The target is a STAS domain-containing protein from Micromonosporaceae.

Target sequence: MTATLAVGATLTRADIPALCADLALLLRDHPARVVVIDVAVARPDVVTAEAVARLRLTARRHGSRLVVTGAGPDLVGLLNLLGLGPGDP

Starting nanobody, numbered sequentially rather than by an antibody scheme: QVQLVESGGGLVQPGGSLRLSCAASRSLGFVKYTGWYRQAPGKERESVASHRPFEDPKYADSVKGRFTISRDNAKNTVYLQMNSLKPEDTAVYYCTTQRFSEREPSWGQGTQVTVSS

Folding the sequences together gives this model.
Amino acid sequence: MTATLAVGATLTRADIPALCADLALLLRDHPARVVVIDVAVARPDVVTAEAVARLRLTARRHGSRLVVTGAGPDLVGLLNLLGLGPGDP
Amino acid sequence: QVQLVESGGGLVQPGGSLRLSCAASRSLGFVKYTGWYRQAPGKERESVASHRPFEDPKYADSVKGRFTISRDNAKNTVYLQMNSLKPEDTAVYYCTTQRFSEREPSWGQGTQVTVSS
Repeated sequence: MTATLAVGATLTRADIPALCADLALLLRDHPARVVVIDVAVARPDVVTAEAVARLRLTARRHGSRLVVTGAGPDLVGLLNLLGLGPGDP
Repeated sequence: QVQLVESGGGLVQPGGSLRLSCAASRSLGFVKYTGWYRQAPGKERESVASHRPFEDPKYADSVKGRFTISRDNAKNTVYLQMNSLKPEDTAVYYCTTQRFSEREPSWGQGTQVTVSS
């Protein structure tokens, strides 16, 4: 069983620290679990890209893997341009 | 703090259905639990439905098979689908969530459900 977060179109930069704190605590309670971030309805912008990058870093620091689903070509392109590519398993 | 606003309550005949919504003011994040409680006149608040990560939803015995909790993360909204309603389901229904990073749960102000002929 996996935990899934959908990133909505209303995400702000101010939300990101709390999401990272939530994820860190979730992974301490549930180590080695896979977390899925669904970005299908997210804006393809730098705020979404920052959120994905910081959540992936948080998961890696806890020995876990973050799976991103639903990224369209614009968001994938933005992540790649910023050196934040989605290929990290 | 996320603010929660319940809606969808009302007056309904026995056997009817209602769908309660609980809209969050911003992203619900990664929650440690999400749930619905109810309080009937003269009774204590009781858990109706709850969900924790990596577990199946849990329901009070009195509503199993009739009520379903669900979540639309894109809309930051939690739902309670209530079918086959009975007069004893009459209560104020409250939604609650607690993010992993929160010390205390957030609660809505409640929505009235009345099941009567």

Every structure and binding outcome here comes from prediction, and none has been measured.

## Mutant 1

Is the binder change Phe100His worth synthesizing for tighter binding? No, it is predicted to bind worse than the starting design, which remains the reference. In CDR3, Phe100 rests against the target's Asp22, Leu25 and Leu26. Histidine keeps the leucines but loses Asp22, and its smaller, more polar ring probably suits this greasy helix face less well.

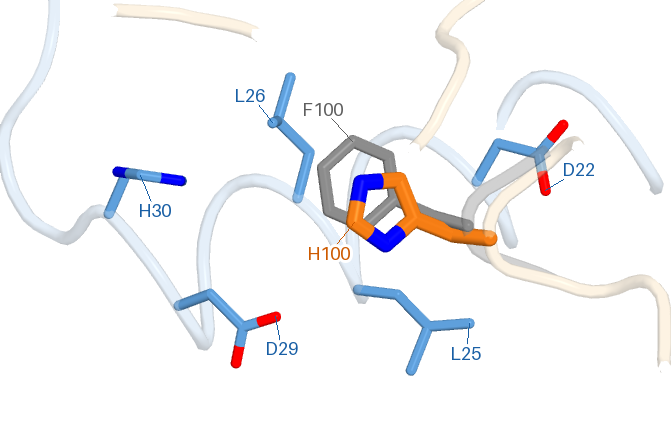
Phe100His by target Asp22, Leu25 and Leu26, with the old side chain gray, the new one orange and target residues blue. Here and below, any dashes link polar atoms that lie close in one sampled model; only those that persist from model to model count as bonds in the text.

## Mutant 2

Is complex formation favoured or disfavoured by Ser27Tyr with Thr34Met? Favoured in the prediction, and this mutant becomes the reference. Ser27, in CDR1, has no lasting contact, whereas tyrosine lies against the target's Gly8, Leu11, Asp15 and Leu19 and hydrogen-bonds to the Ala6 backbone. Position 34 makes no steady contact either way, so tyrosine is the likelier contributor, though the changes are not separated.

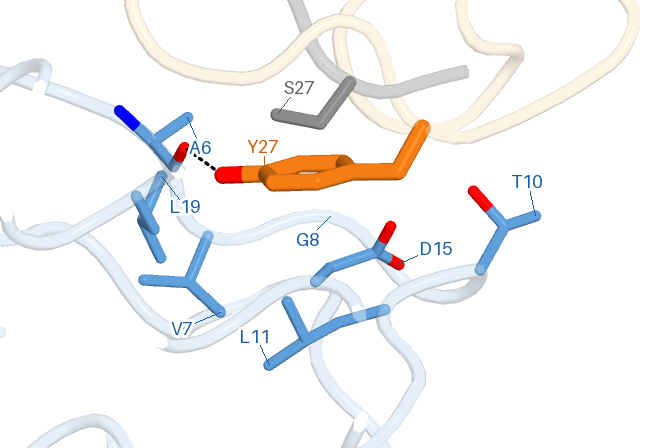
Ser27Tyr by target Ala6, Gly8, Leu11, Asp15 and Leu19.

## Mutant 3

With Arg26Asn, Tyr27Gly, Phe54Trp and Ser101Trp together, does binding drop? Yes, predicted binding drops sharply, and no reliable pose emerges. Glycine removes the Tyr27 ring, and tryptophan removes the Ser101 hydroxyl that hydrogen-bonds to target Asp22. Either could matter, but no single change can be blamed.

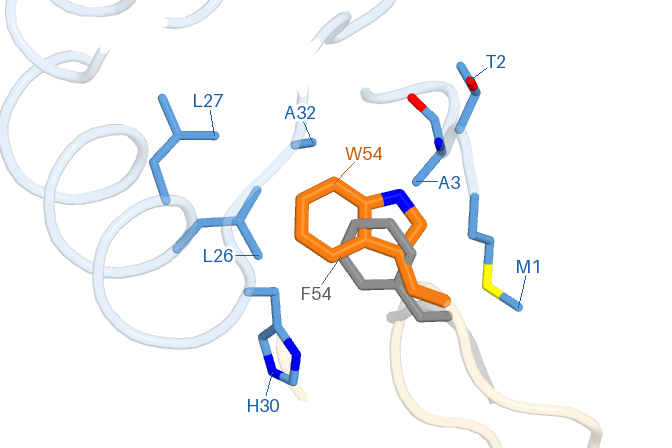
Phe54Trp by target Met1, Ala3, Leu26 and His30.

## Mutant 4

Is Phe30Leu with Arg99Gln worth making? No, it is expected to bind worse. Phe30, in CDR1, nestles among the target's Leu5, Leu19, Leu23, Ile37 and Leu55, while the smaller leucine reaches only Leu5, Leu23 and Leu26. Neutral glutamine gives up the Arg99 salt bridge to target Asp22, and binder Ser101 loses its hydrogen bonds there too. Both changes plausibly contribute.

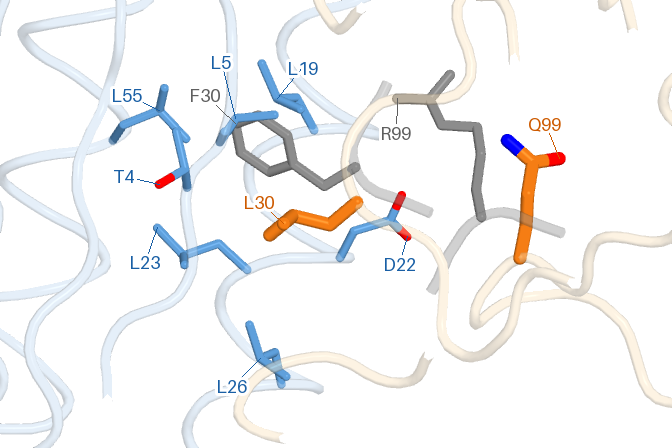
Phe30Leu and Arg99Gln by target Leu5, Leu19, Asp22 and Leu23.

## Mutant 5

Does Phe54Trp alone favour or disfavour the complex? It is predicted to favour it, giving a new reference. In CDR2, tryptophan keeps phenylalanine's contacts with target Ala3, Leu26 and His30 but lets go of Met1 and Thr2. Elsewhere, binder Asn76 meets target Thr10 and Tyr27 loses its bond to target Ala6. These mixed shifts do not clearly explain the gain.

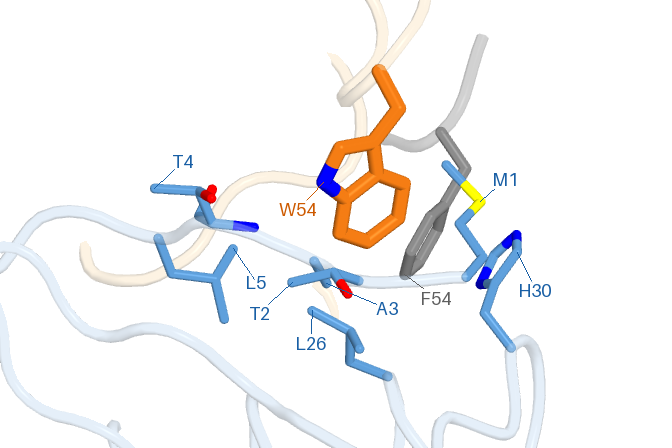
Phe54Trp by target Met1, Thr2, Ala3, Leu26 and His30.

## Mutant 6

Does binding fall with Tyr27Met and Phe100Glu? Yes, modelled binding falls steeply and the pose shifts. In the reference, Tyr27 spans target Gly8, Thr10, Leu11, Asp15 and Leu19 and hydrogen-bonds to the Gly8 backbone; methionine retains only Leu19. Glu100 still touches the target helix, but puts a negative charge beside its Asp22 and leucines, probably an added cost.

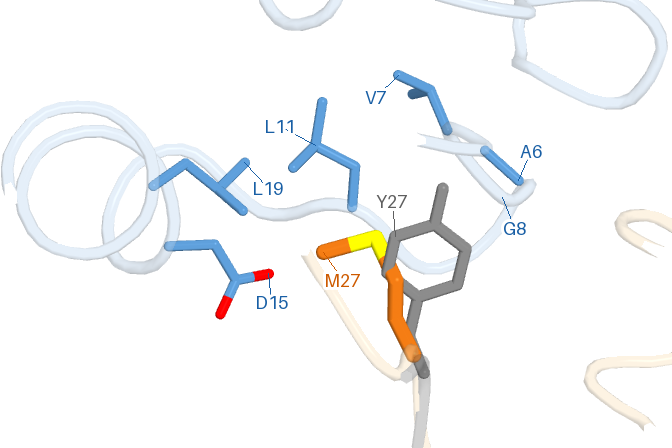
Tyr27Met by target Gly8, Leu11, Asp15 and Leu19, with the old binder laid onto the new pose.

## Mutant 7

Is Gly29Glu worth synthesizing? No, in this reference it is predicted to bind far worse. Gly29 only grazes target Leu19 and Asp22. Glutamate reaches target Ala6 and Val7 and hydrogen-bonds to the Gly8 backbone, but Tyr27 loses its own bond to Gly8 and Phe30 its backbone bond to Asp22. In this setting, the rearrangement of CDR1 may cost more than the new contacts repay.

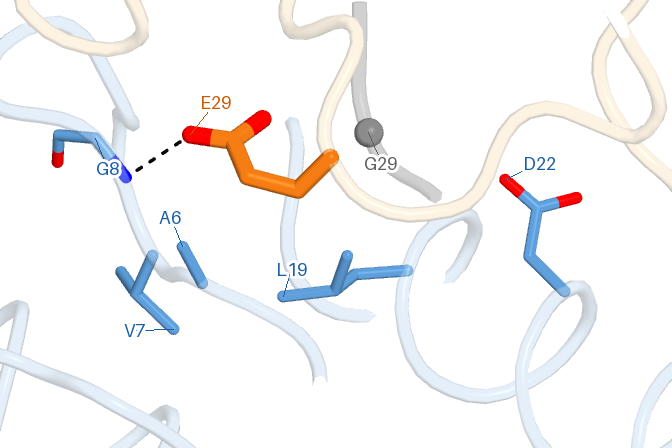
Gly29Glu by target Ala6, Val7 and Gly8.

## Mutant 8

Is complex formation helped or hindered by Pro53Ile? Neither; the prediction is about the same, so the reference stays. Pro53, in CDR2, has no stable contact, and isoleucine merely brushes target Leu5 and Leu26. Swapping one nonpolar residue for another at the rim seems to matter little.

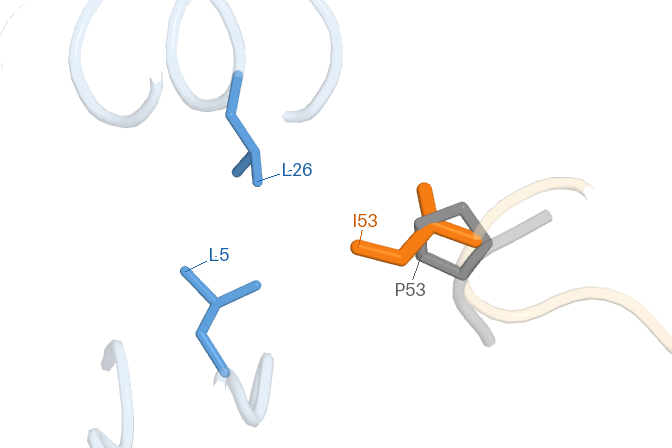
Pro53Ile by target Leu5 and Leu26.

## Mutant 9

Judge Tyr27Ala: does binding drop? Yes, it is predicted to drop. Alanine only skims target Thr10 and Asp15, giving up tyrosine's contacts with Leu11 and Leu19 and its hydrogen bond to Gly8. A methyl group appears too short to span this site.

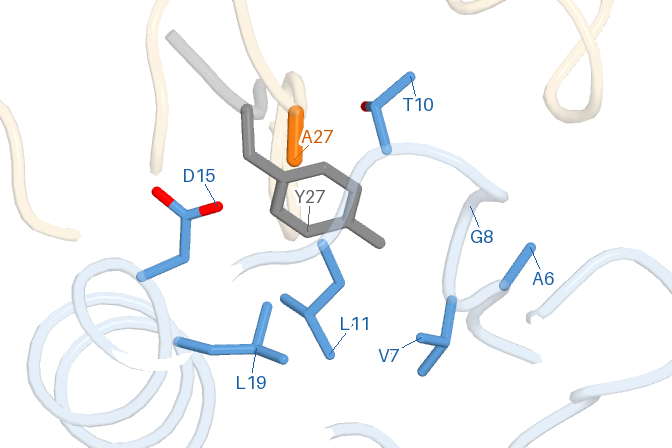
Tyr27Ala by target Gly8, Thr10, Leu11, Asp15 and Leu19.

## Mutant 10

Would Tyr27Ser be worth making? No, its computed binding is weaker. Like alanine, serine hardly reaches target Thr10 and Asp15, and binder Asn76 loses Thr10. A hydroxyl without the ring is apparently not enough. Since Met34 is retained, this supports tyrosine as the useful change in mutant 2.

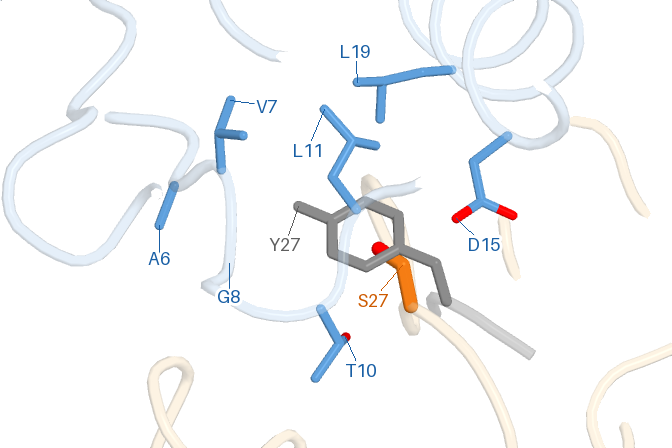
Tyr27Ser by target Gly8, Thr10, Leu11, Asp15 and Leu19.

## Mutant 11

Is the complex favoured by Tyr27Ser, Met34Ala, Trp54Leu and Phe100Leu together? It is strongly disfavoured in the model, which finds no trustworthy pose. Each CDR loses an aromatic ring that rests on the target. Tyr27Ser alone costs less, so the other changes probably add to the damage.

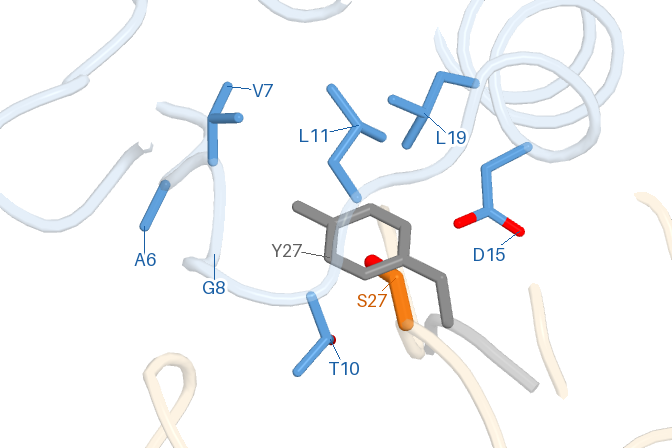
Tyr27Ser by target Gly8, Leu11, Asp15 and Leu19.

## Mutant 12

Does binding decline with Tyr27Trp, Phe30Met, Phe100Tyr and Ser101Gly? Yes, it is predicted to decline greatly, leaving the pose uncertain. Positions 27 and 100 stay aromatic, but methionine takes the Phe30 ring out of the target's leucine cluster and glycine removes the hydroxyl facing target Asp22. Their separate effects are unknown.

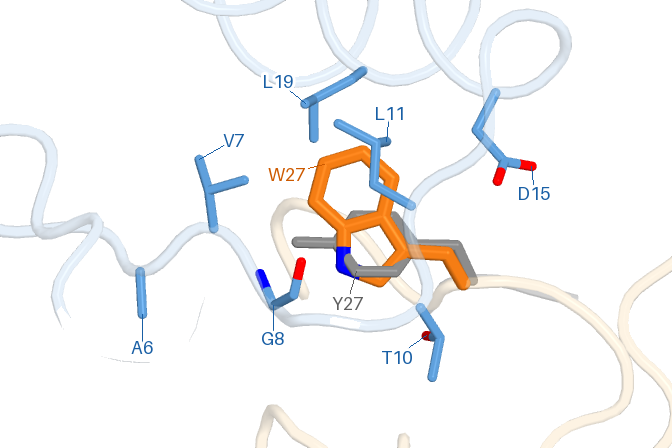
Tyr27Trp by target Gly8, Leu11 and Leu19, with the mutant laid onto the earlier design's pose.

## Mutant 13

Is Gly29Asn with Ser101Glu worth synthesizing? No, it is expected to bind far worse and has no dependable pose. Ser101 touches target Ala21 and hydrogen-bonds to Asp22, which a glutamate would probably repel. Asparagine may also disturb CDR1 by replacing a flexible glycine.

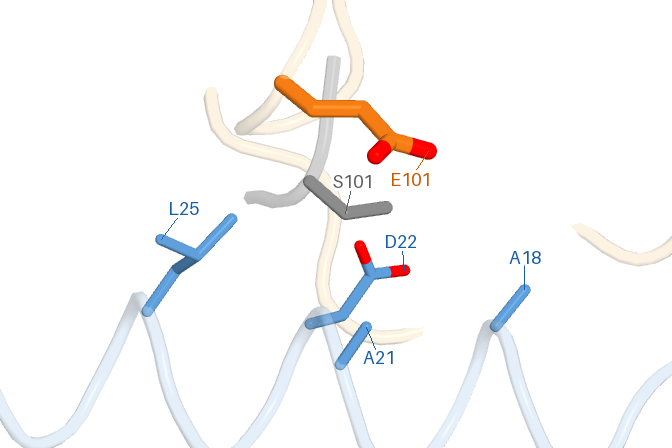
Ser101Glu by target Ala21 and Asp22.

## Mutant 14

Do Gly29Glu, Val31Ala, Pro53Val and Trp54Phe together favour or disfavour the complex? They favour it in the prediction, and this becomes the reference. Glu29 touches target Val7 and again bonds to the Gly8 backbone. Tyr27 leaves Gly8, but this time gains hydrogen bonds to the backbone of target Ala18 and Leu19. Phe54 adds target Met1 and Leu5 to tryptophan's contacts, Val53 grazes Leu5 and His30, and position 31 stays out of steady contact.

No change earns the credit alone. Given mutant 7, Glu29 seems to depend on its companions, perhaps on Tyr27 finding new partners.

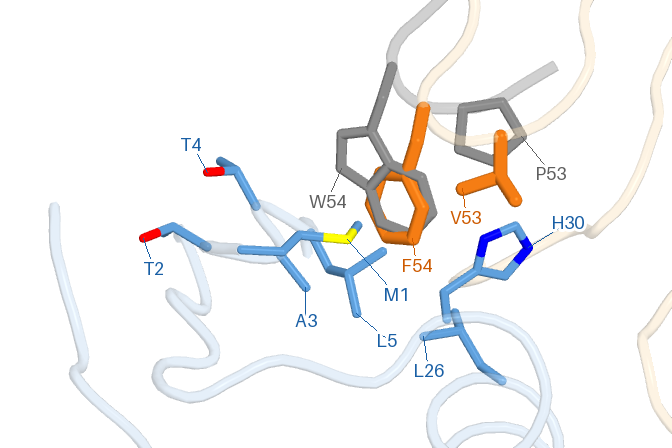
Trp54Phe and Pro53Val by target Met1, Ala3, Leu5, Leu26 and His30.

## Mutant 15

Judge Val53Ser: does binding drop? Yes, predicted binding drops heavily. Serine keeps valine's faint contact with target His30 but loses Leu5, and binder Phe30 loses target Val7. Such small differences hardly explain the size of the fall. Since proline, isoleucine and valine are all tolerated, a nonpolar residue may help shape this loop.

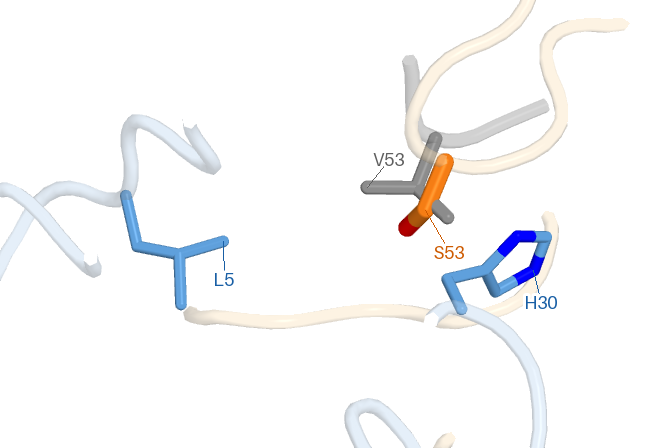
Val53Ser by target Leu5 and His30.

## Mutant 16

Is the combination of Tyr27Ser, Glu29Gly, Phe54Gly and Phe100Leu worth making? No, it is predicted to bind far worse, and no convincing pose forms. It strips away rings covering target Leu5, Leu11, Leu19, Leu25 and Leu26, along with the Glu29 bond to target Gly8. The lost nonpolar coverage is a likely cause, though individual shares are unknown.

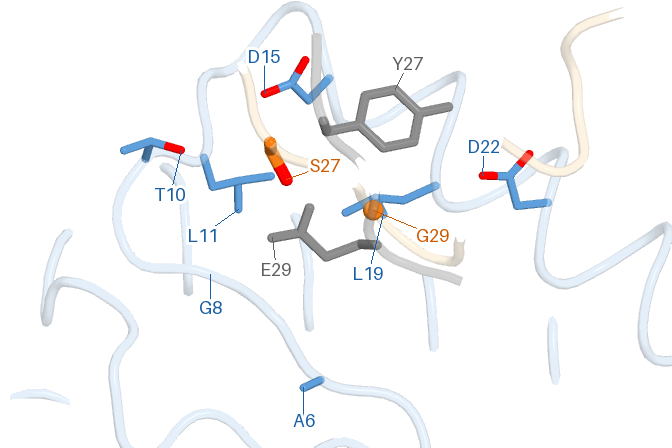
Tyr27Ser and Glu29Gly by target Gly8, Leu11, Leu19 and Asp22.

## What the target wants

The best design is mutant 14, which carries Ser27Tyr, Gly29Glu, Val31Ala, Thr34Met and Pro53Val. It has a confidently modelled interface and is predicted to bind far better than the start.

Final sequence: QVQLVESGGGLVQPGGSLRLSCAASRYLEFAKYMGWYRQAPGKERESVASHRVFEDPKYADSVKGRFTISRDNAKNTVYLQMNSLKPEDTAVYYCTTQRFSEREPSWGQGTQVTVSS

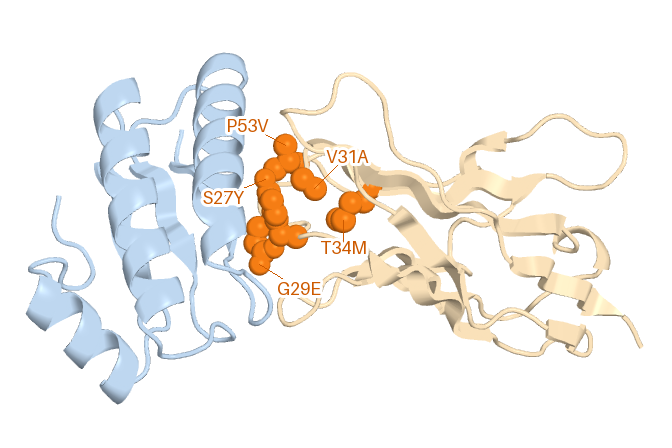
The final complex, with the target pale blue, the binder pale orange and side chains that differ from the start as orange spheres.

The predictions favor aromatic rings over the target's leucine-rich surface. Binder Tyr27 covers target Leu11 and Leu19 while also forming hydrogen bonds, and Phe30 sits among Leu5, Val7, Leu19, Leu23, Ile37 and Leu55. Phe100 lies along target Leu25 and Leu26. Position 54 takes phenylalanine or tryptophan against target Ala3, Leu26 and His30, with a nonpolar neighbour at 53.

Polar contacts complete the modelled fit: binder Ser101 bonds to target Asp22, framework Asn76 to Thr10, and Glu29 to the Gly8 backbone, although Glu29 fares well only alongside its companion changes.

The predictions argue against small residues at 27, serine at 53 and histidine at 100. Less directly, from combined changes, they also argue against removing the rings at 30 and 54 or placing acidic side chains at 100 and 101, beside the target's Asp22.